# Mutating an antibody Fv against a DUF4298 protein

The starting design was an antibody Fv set against a helical surface of a DUF4298 domain-containing protein from Lawsonella. Every structure here was computed, and every effect came from comparing modelled interfaces, with nothing measured in the laboratory.

Target sequence: MDDKKLLARIEEMESILNRLTTLLSEADGLLTEVEGAVPSYEKIKEYYCGPLQREDVEAYDAGKIPPDVPCGILSEDAIYDLFFEYQNTAIHMLELATTMVKTA

Starting design: VH: EVQLVQSGAEVKKPGESLKISCKGSGYTFTDRRISWVRQMPGKGLEWMGFIDPEDSDTNYAPSFQGQVTISADKSISTAYLQWSSLKASDTAMYYCARGPEGRRGFNPHSWGQGTLVTVSS VL: DIQMTQSPSSLSASVGDRVTITCRASQSIYNALAWYQQKPGKAPKLLIYAADLLRSGVPSRFSGSGSGTDFTLTISSLQPEDFATYYCQQYYSSTATFGQGTKVEIK

Modelled complex:
């Protein structure tokens, strides 16, 4: 094997090594942040599944909330979208993990 | 309050064309896909397809591809289901429905009241 | 397409009975399953999504369970307003599919 092909192969493999090392480190950081946010997700789920969100919607409909207070949490669409995105993200992680285990 | 209000019942003859409507209110119409669902008399629910009103991208279930046209007019917040030539077998209740935005799937939580289409001689 | 098979197709029950309806997917859909209730002449109403999450305002006597391919809707104590047809629906793929329905009738 000539020296030029040897060095080119090493450069390519070194570049791949550095890219994957960085990518996996950044992924671990994001996954750690999402893991830390799970209790916050559980709080919103408890709020929606219990009586409090419905009570707060009733208070909103009765005009008890000042108009400059952000009330996105009272929208069924906003909460439903969050639950849908959380579920889709979880399924994506399961599918990706299956691929990674198969190729490891 | 989110509402989907559909056009009224239709009585048609085979070979006639028809366009039924679904008007959305209480939300930004272009933010959400609209699906159409068929229910033949005494039968279950069949998903027909959806439209993304923002760009008019459509997706049809295989059995409905080429059988109907789904469209939308975002200037009046309205989706449509259309036949060029009705058959007696098109007699059914037709619902429009909307669900969450996401890259995958569709599980509607808001439904129109339904439009009964009767096709008979 | 992912086929959804419900069982039974119909059942008769009395007020107060425990009712169980099952739904089987032809492939894994993880927990991407919804349950709908439909009364004659009315649009379907979403009861449960993500296999076990009750929509706000749905009575707690309704519950869902399962993952992968096998799913169950349970009504712990049947009420007069629960006589309806129930559908499962997968939303894992971009092509939604419904089960055939289960009609719950008064005995």
């Amino acid at each position: 094997m000539d020296d030029k092909k040897l060095l080119a192969r090493i450069e390519e493999m070194e570049s791949i090594l550095n890219r994957l090392t960085t990518l996996l480190s950044e992924a671990d950081g994001l996954l750690t942040e999402v893991e830390g946010a799970v209790p916050s997700y559980e709080k919103i789920k408890e709020y929606y599944c219990g009586p409090l969100q419905r009570e707060d919607v009733e208070a909103y409909d009765a005009g008890k909330i000042p108009p400059d207070v952000p009330c996105g949490i009272l929208s069924e669409d906003a909460i439903y979208d969050l639950f849908f995105e959380y579920q889709n993200t979880a399924i994506h992680m399961l599918e990706l993990a299956t691929t990674m285990v198969k190729t490891a | 309050e989110v509402q989907l209000v559909q056009s009224g019942a239709e009585v048609k003859k085979p070979g006639e064309s028809l366009k039924i409507s679904c008007k959305g209110s209480g939300y930004t119409f272009t933010d959400r896909r609209i699906s159409w669902v068929r229910q033949m008399p005494g039968k279950g629910l069949e998903w027909m397809g959806f439209i993304d009103p923002e760009d008019s991208d459509t997706n049809y279930a295989p059995s409905f591809q080429g059988q109907v046209t789904i469209s939308a007019d975002k200037s009046i917040s309205t989706a449509y289901l259309q036949w060029s030539s009705l058959k007696a077998s098109d007699t059914a209740m037709y619902y429009c429905a909307r669900g969450p935005e996401g890259r995958r799937g569709f599980n509607p939580h808001s439904w129109g009241q339904g439009t009964l289409v009767t096709v008979s001689s | 397409d992912i086929q959804m098979t419900q069982s039974p197709s119909s059942l008769s029950a009395s007020v107060g009975d425990r009712v169980t309806i099952t739904c089987r997917a032809s492939q894994s859909i993880y927990n991407a399953l919804a349950w709908y209730q439909q009364k004659p002449g009315k649009a379907p109403k979403l009861l449960i999504y993500a296999a076990d999450l009750l929509r706000s305002g749905v009575p707690s006597r309704f519950s869902g369970s399962g993952s992968g391919t096998d799913f169950t809707l349970t009504i712990s104590s049947l009420q007069p307003e629960d006589f309806a047809t129930y559908y499962c629906q997968q939303y894992y793929s971009s092509t939604a599919t419904f089960g055939q329905g289960t009609k719950v009738e008064i005995k």

Residues are numbered sequentially along each chain, without an antibody numbering scheme. Heavy-chain Arg32, Arg98 and Arg104 formed salt bridges with target Asp81, Asp77 and Glu95, respectively. Between these acids, the target's Tyr80, Phe83 and Phe84 met CDR-H3 and the light chain. CDR-L1 and CDR-L3 lay against target Gln87, Ile91 and Glu95, while CDR-L2 reached target Lys45, Tyr48 and Glu76. Each trial was made on the best design so far, called the template.

Trial 1. The light-chain mutation Y30M replaced a CDR-L1 tyrosine that packed against target Ile91, Leu94 and Glu95. The model suggested that it left affinity for the target lower than before, and the template was kept. The methionine could not be placed with confidence, so any explanation is tentative. A flexible chain may cover this largely nonpolar patch less well than a broad, rigid ring.

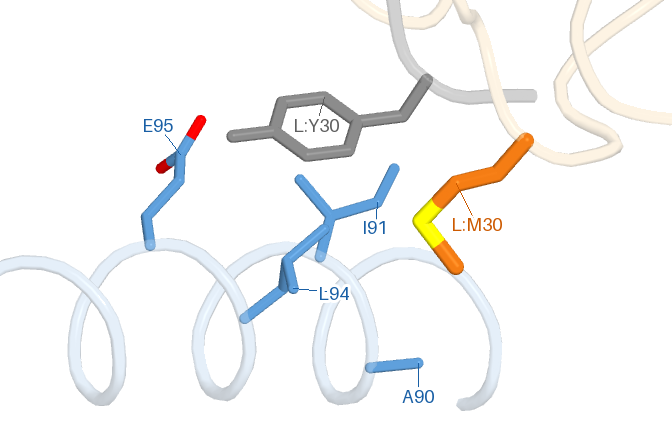
Light-chain Y30M beside target Ile91, Leu94 and Glu95, with the old side chain in gray, the new one in orange and target residues in blue. In every panel, a dashed line is a polar contact in that particular model; the description keeps to bonds found in a majority of the models.

Trial 2. Light-chain Y91D put an aspartate in CDR-L3, where the tyrosine had packed against target Phe84 and Gln87 and hydrogen-bonded to the latter. Carrying it, the binder formed a predicted interaction that roughly matched the template's, and the mutation was not adopted. Asp91 only grazed those residues, and light-chain Asn31 stopped packing against target Gln87. The contacts do not explain why these losses cost so little.

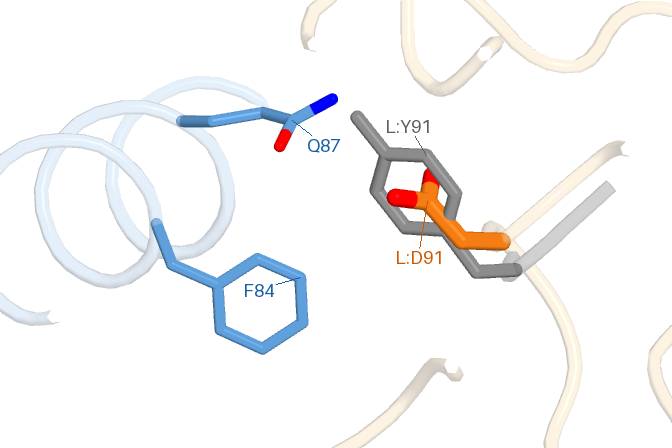
Light-chain Y91D beside target Phe84 and Gln87.

Trial 3. Heavy-chain N107L and light-chain S56W were made together. In CDR-H3, Asn107 had hydrogen-bonded to target Tyr80; in CDR-L2, Ser56 had touched target Tyr48 and shared a backbone hydrogen bond with it. In predicted binding, the pair made the binder superior to the template, and both were carried forward. Leu107 packed against target Tyr80 and Phe84, Trp56 lay against target Tyr48 and Arg54, and heavy-chain Arg103 gained contact with target His92. Burying more nonpolar surface against aromatic rings probably outweighed the lost hydrogen bonds, although neither mutation can be credited separately.

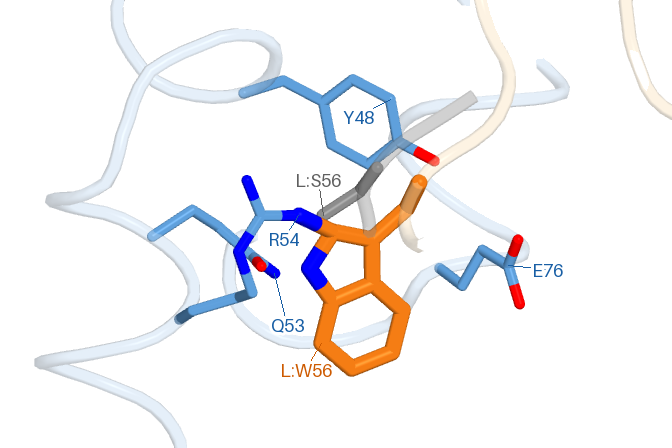
Light-chain S56W among target Tyr48, Gln53, Arg54 and Glu76.

Trial 4. Light-chain Y49M changed a framework tyrosine that rested on target Tyr80 and Phe83. The binder bearing it was expected to hold the target better than the template did, and it became the new template. Met49 kept the same partners, while heavy-chain Pro100 lost contact with target Tyr80. No added contact accounts for the gain, but a slender, flexible side chain may fit among the target's rings more easily than another ring.

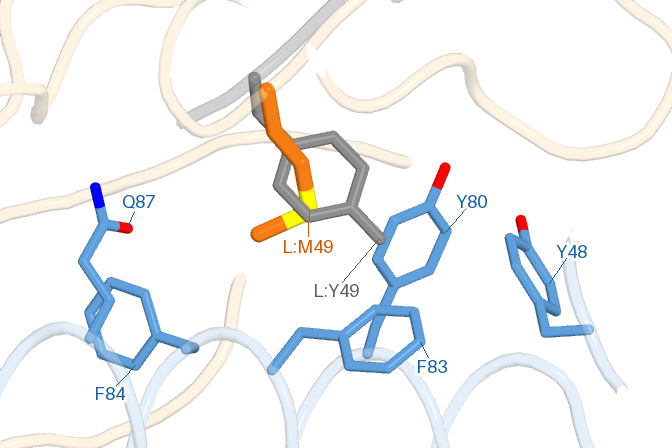
Light-chain Y49M among target Tyr48, Tyr80, Phe83, Phe84 and Gln87.

Trial 5. Heavy-chain L107V shortened the leucine, which in this template packed against target Phe84. The model put affinity about where it had been, so leucine stayed. Valine still reached that ring, and small changes followed nearby: heavy-chain Pro100 regained target Tyr80 and light-chain Met49 met target Phe84, whereas heavy-chain Arg103 stopped packing on target His92 and light-chain Arg55 lost a hydrogen bond to target Tyr80. Either aliphatic side chain apparently served at this position.

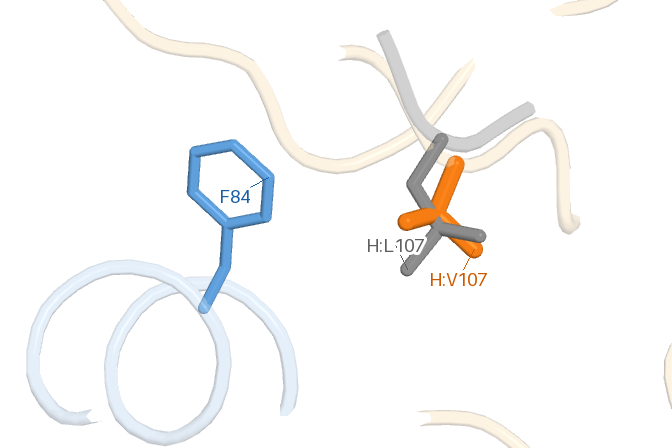
Heavy-chain L107V beside target Phe84.

Trial 6. Light-chain N31Q lengthened a CDR-L1 asparagine that packed against target Gln87 and hydrogen-bonded to it through both side chain and backbone. The variant's computed interaction was about as strong as the template's, and Asn31 was retained. Glutamine preserved only the backbone bond, which suggests that the asparagine's side-chain contacts contributed little.

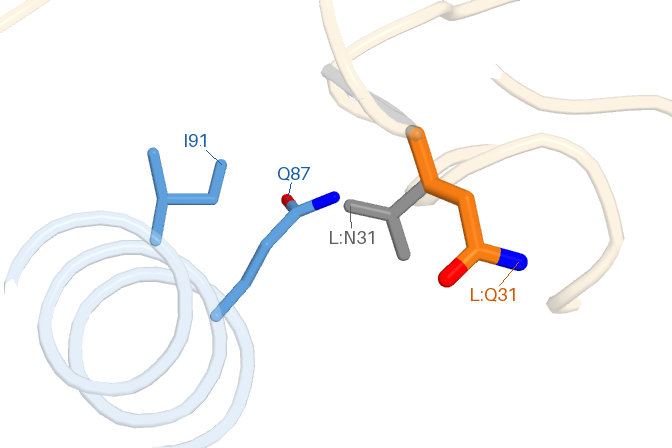
Light-chain N31Q beside target Gln87 and Ile91.

Trial 7. The light-chain mutations Y30R and Y91F were combined. Tyr30 had covered target Ile91, Leu94 and Glu95, and Tyr91 had packed against target Phe84 and Gln87 while hydrogen-bonding to the glutamine. For binding the target, the pair was predicted to make the binder inferior to the template, and it was discarded. Arg30 packed only on Leu94, while Phe91 kept its packing but had no hydroxyl for the hydrogen bond. Other packing loosened, including that of light-chain Tyr92 on target Glu95. Since position 91 had tolerated aspartate, position 30 was the likelier cause, but this trial could not separate them.

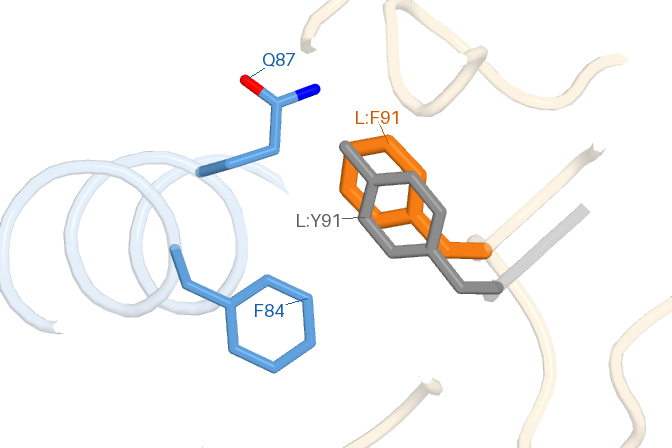
Light-chain Y91F beside target Phe84 and Gln87.

Trial 8. Light-chain M49R introduced a charge where methionine packed against target Tyr80 and Phe83. The resulting binder was modelled to attach about as well as the template, which remained in place. Arg49 lay against the same rings. Heavy-chain Pro100 and Leu107 gained contact with target Tyr80, while light-chain residues 31, 53 and 55 gave up contacts. Arginine, like methionine, is long and flexible, so shape may have mattered more here than charge.

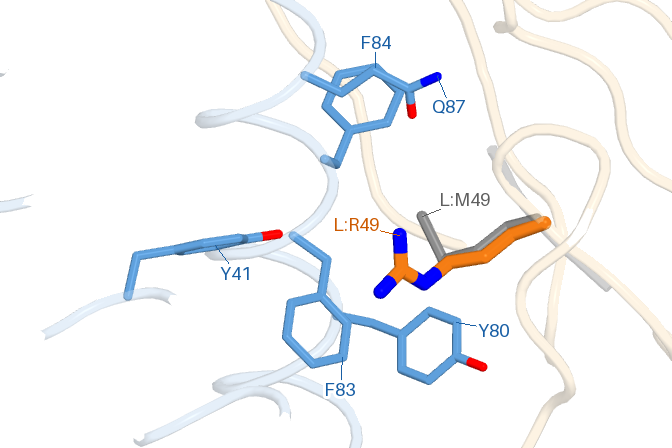
Light-chain M49R among target Tyr41, Tyr80, Phe83, Phe84 and Gln87.

Trial 9. Heavy-chain R32Y was paired with light-chain S94D. Arg32, in CDR-H1, had formed salt bridges with target Asp77 and Asp81, whereas Ser94, in CDR-L3, had no steady contact with the target. The model suggested higher affinity than before, and both mutations entered the template. Tyr32 packed against target Asp81 and hydrogen-bonded to it, while Asp94 remained out of steady contact. Heavy-chain Pro100 and His109 also engaged target Asp81, and heavy-chain Arg103 gained a backbone hydrogen bond to target Asn88, although light-chain Asn31 and Arg55 lost contacts. A closer fit around Asp81 may have more than repaid the salt bridges, but neither mutation was tested alone.

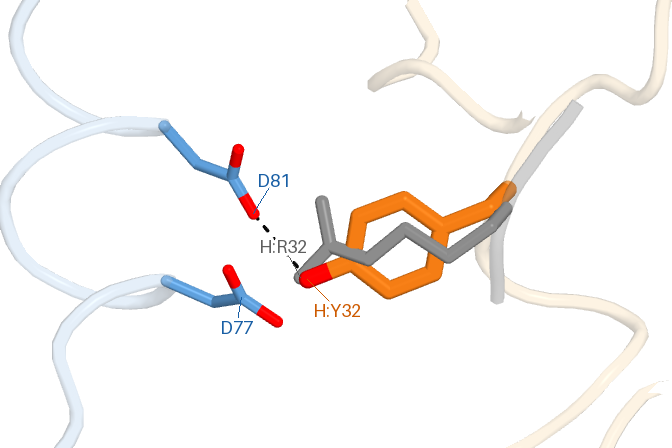
Heavy-chain R32Y beside target Asp77 and Asp81.

Trial 10. The light chain received A32Q and Y92F. Ala32, in CDR-L1, had only brushed target Gln87 and Ile91; Tyr92, in CDR-L3, had packed against target Ile91 and Glu95 and hydrogen-bonded to the glutamate. Carrying both, the binder formed a weaker predicted interaction than the template, and neither was kept. Both new side chains packed on Ile91, but Phe92 lost Glu95. Light-chain Asn31 also lost its hydrogen bonds to target Gln87, and light-chain Leu53 left target Lys45. The missing hydroxyl, crowding by the glutamine, or both could have been responsible.

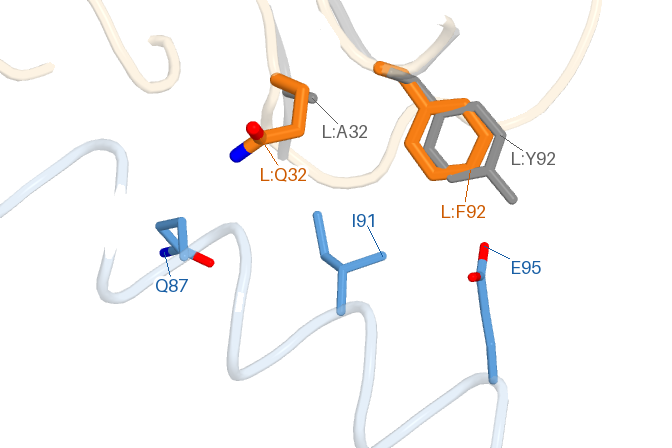
Light-chain Y92F and A32Q beside target Gln87, Ile91 and Glu95.

Trial 11. Heavy-chain G102W placed tryptophan at a CDR-H3 glycine that had lain just within reach of target Phe84 and Asn88. In modelled binding, it made the binder far inferior to the template, and it was rejected. Trp102 packed against target Phe84, Glu85 and Asn88 and hydrogen-bonded to the asparagine, but neighbouring heavy-chain Arg103 lost its hold on target Asn88 and His92. The bulky ring, or the loss of glycine's backbone freedom, probably distorted the loop at a cost that the new contacts could not offset.

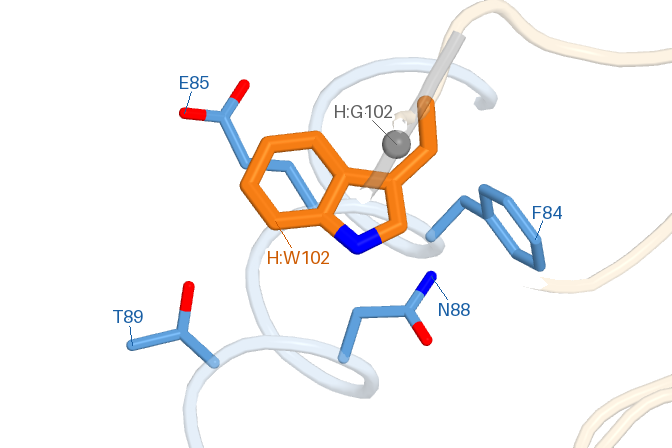
Heavy-chain G102W among target Phe84, Glu85, Asn88 and Thr89.

Trial 12. Heavy-chain R103V replaced the adjacent arginine, which made a backbone hydrogen bond to target Asn88, packed and hydrogen-bonded with His92, and formed a salt bridge with Glu95. The binder bearing valine was expected to hold the target less well, so the template stood. Val103 made only glancing contact with Asn88. Farther away, contacts with target Asp81 and Tyr80 were lost, although heavy-chain Tyr32 gained target Asp77. Valine presumably lacked both the reach and the charge to span this polar stretch.

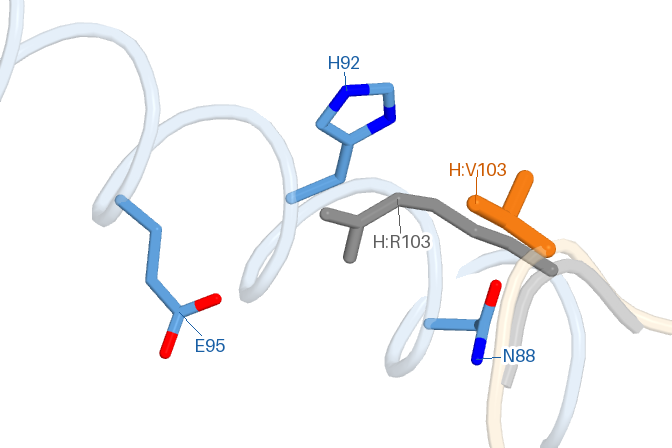
Heavy-chain R103V beside target Asn88, His92 and Glu95.

Trial 13. Light-chain Y30R was tested alone, on a template in which the tyrosine packed against target Ile91 and Leu94. The computed affinity was lower than before, and Tyr30 was kept. Arginine again touched only Leu94, forming no salt bridge with nearby target Glu95, and light-chain Tyr92 again stopped packing on that glutamate. Y30R could therefore have been enough to cause the decline in trial 7. Together with the methionine result, this pointed to a preference for a ring over a flexible chain.

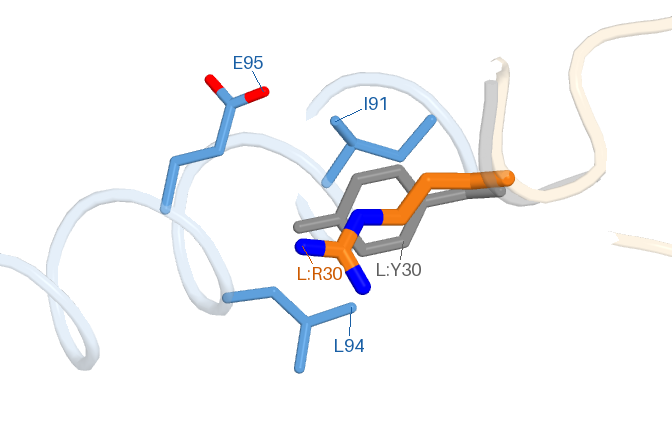
Light-chain Y30R beside target Ile91, Leu94 and Glu95.

Trial 14. Light-chain L53I exchanged a CDR-L2 leucine, packed against target Lys45 and Phe83, for its isomer. The predicted interaction roughly matched the template's, and the mutation was not carried forward. Isoleucine kept the same partners, so this site seemed indifferent to where the side chain branched.

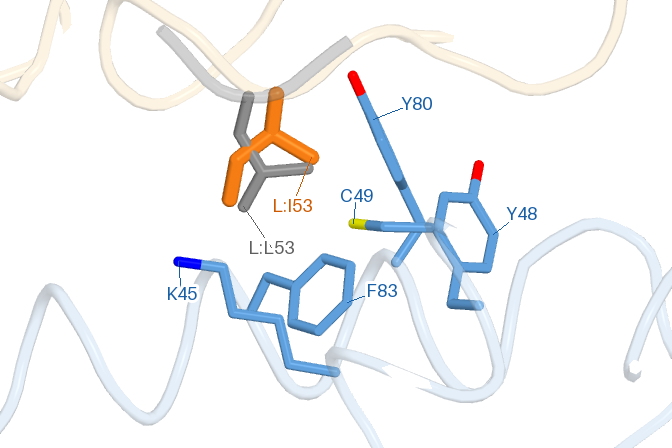
Light-chain L53I among target Lys45, Tyr48, Cys49, Tyr80 and Phe83.

Trial 15. Heavy-chain P100G and L107I were made together in CDR-H3. Pro100 had packed against target Asp81 and Phe84, and Leu107 against Phe84. The pair left the binder inferior to the template in predicted binding and was dropped. Ile107 still packed on Phe84, but Gly100 scarcely reached either of the proline's partners. Heavy-chain His109 lost its hydrogen bond to target Asp81, and light-chain Leu46 and Met49 lost contacts with target Tyr80, although light-chain Asn31 and Arg55 regained contacts. Because valine had been tolerated at 107, the loss of proline's packing and rigidity was the more plausible cause, though it was not isolated.

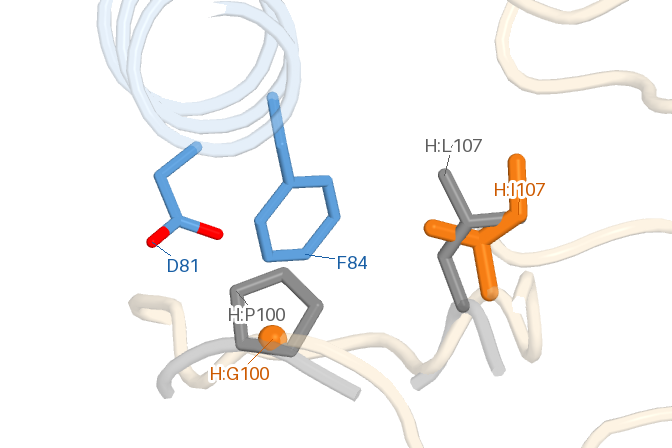
Heavy-chain P100G and L107I beside target Asp81 and Phe84.

The best design overall was the template established in trial 9. It carried heavy-chain R32Y and N107L with light-chain Y49M, S56W and S94D. Its predicted binding was far better than that of the starting design, and its interface was modelled with moderate confidence.

Final design: VH: EVQLVQSGAEVKKPGESLKISCKGSGYTFTDYRISWVRQMPGKGLEWMGFIDPEDSDTNYAPSFQGQVTISADKSISTAYLQWSSLKASDTAMYYCARGPEGRRGFLPHSWGQGTLVTVSS VL: DIQMTQSPSSLSASVGDRVTITCRASQSIYNALAWYQQKPGKAPKLLIMAADLLRWGVPSRFSGSGSGTDFTLTISSLQPEDFATYYCQQYYSDTATFGQGTKVEIK

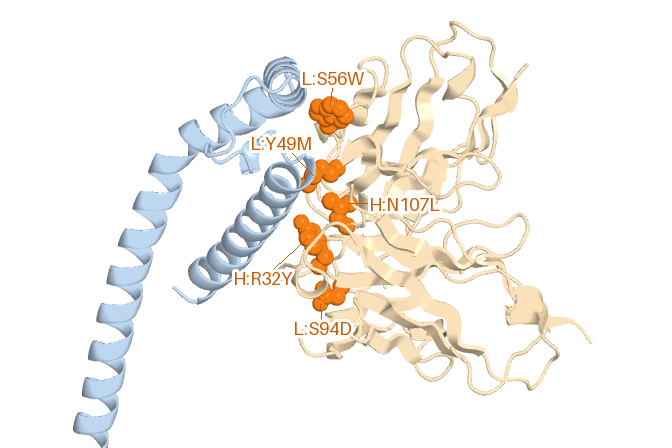
The whole final complex, with the target in pale blue, the binder in pale orange and the side chains that differ from the start as orange spheres.

The predictions favored flexible or aliphatic side chains against the target's aromatic centre of Tyr80, Phe83 and Phe84: methionine or arginine at light-chain 49, leucine or valine at heavy-chain 107, and leucine or isoleucine at light-chain 53. Around that centre they favored rings, with light-chain Tyr30 over target Ile91 and Leu94. Light-chain Trp56 against target Tyr48 and Arg54, and heavy-chain Tyr32 against target Asp81, also belonged to improved designs, though each arrived with a second mutation.

On the polar side, the predictions favored the long, positive heavy-chain Arg103 across target Asn88, His92 and Glu95, next to the small Gly102. Heavy-chain Arg98 and Arg104 and light-chain Arg55 paired with target acids in the final model but were never varied. Light-chain positions 31 and 91 tolerated the single substitutions tried. The changes to avoid, by these predictions, were bulk at heavy-chain 102 above all, then a short nonpolar residue at heavy-chain 103 or a flexible chain at light-chain 30. Evidence from paired mutations also argued, less firmly, for keeping heavy-chain Pro100 and light-chain Ala32 and Tyr92.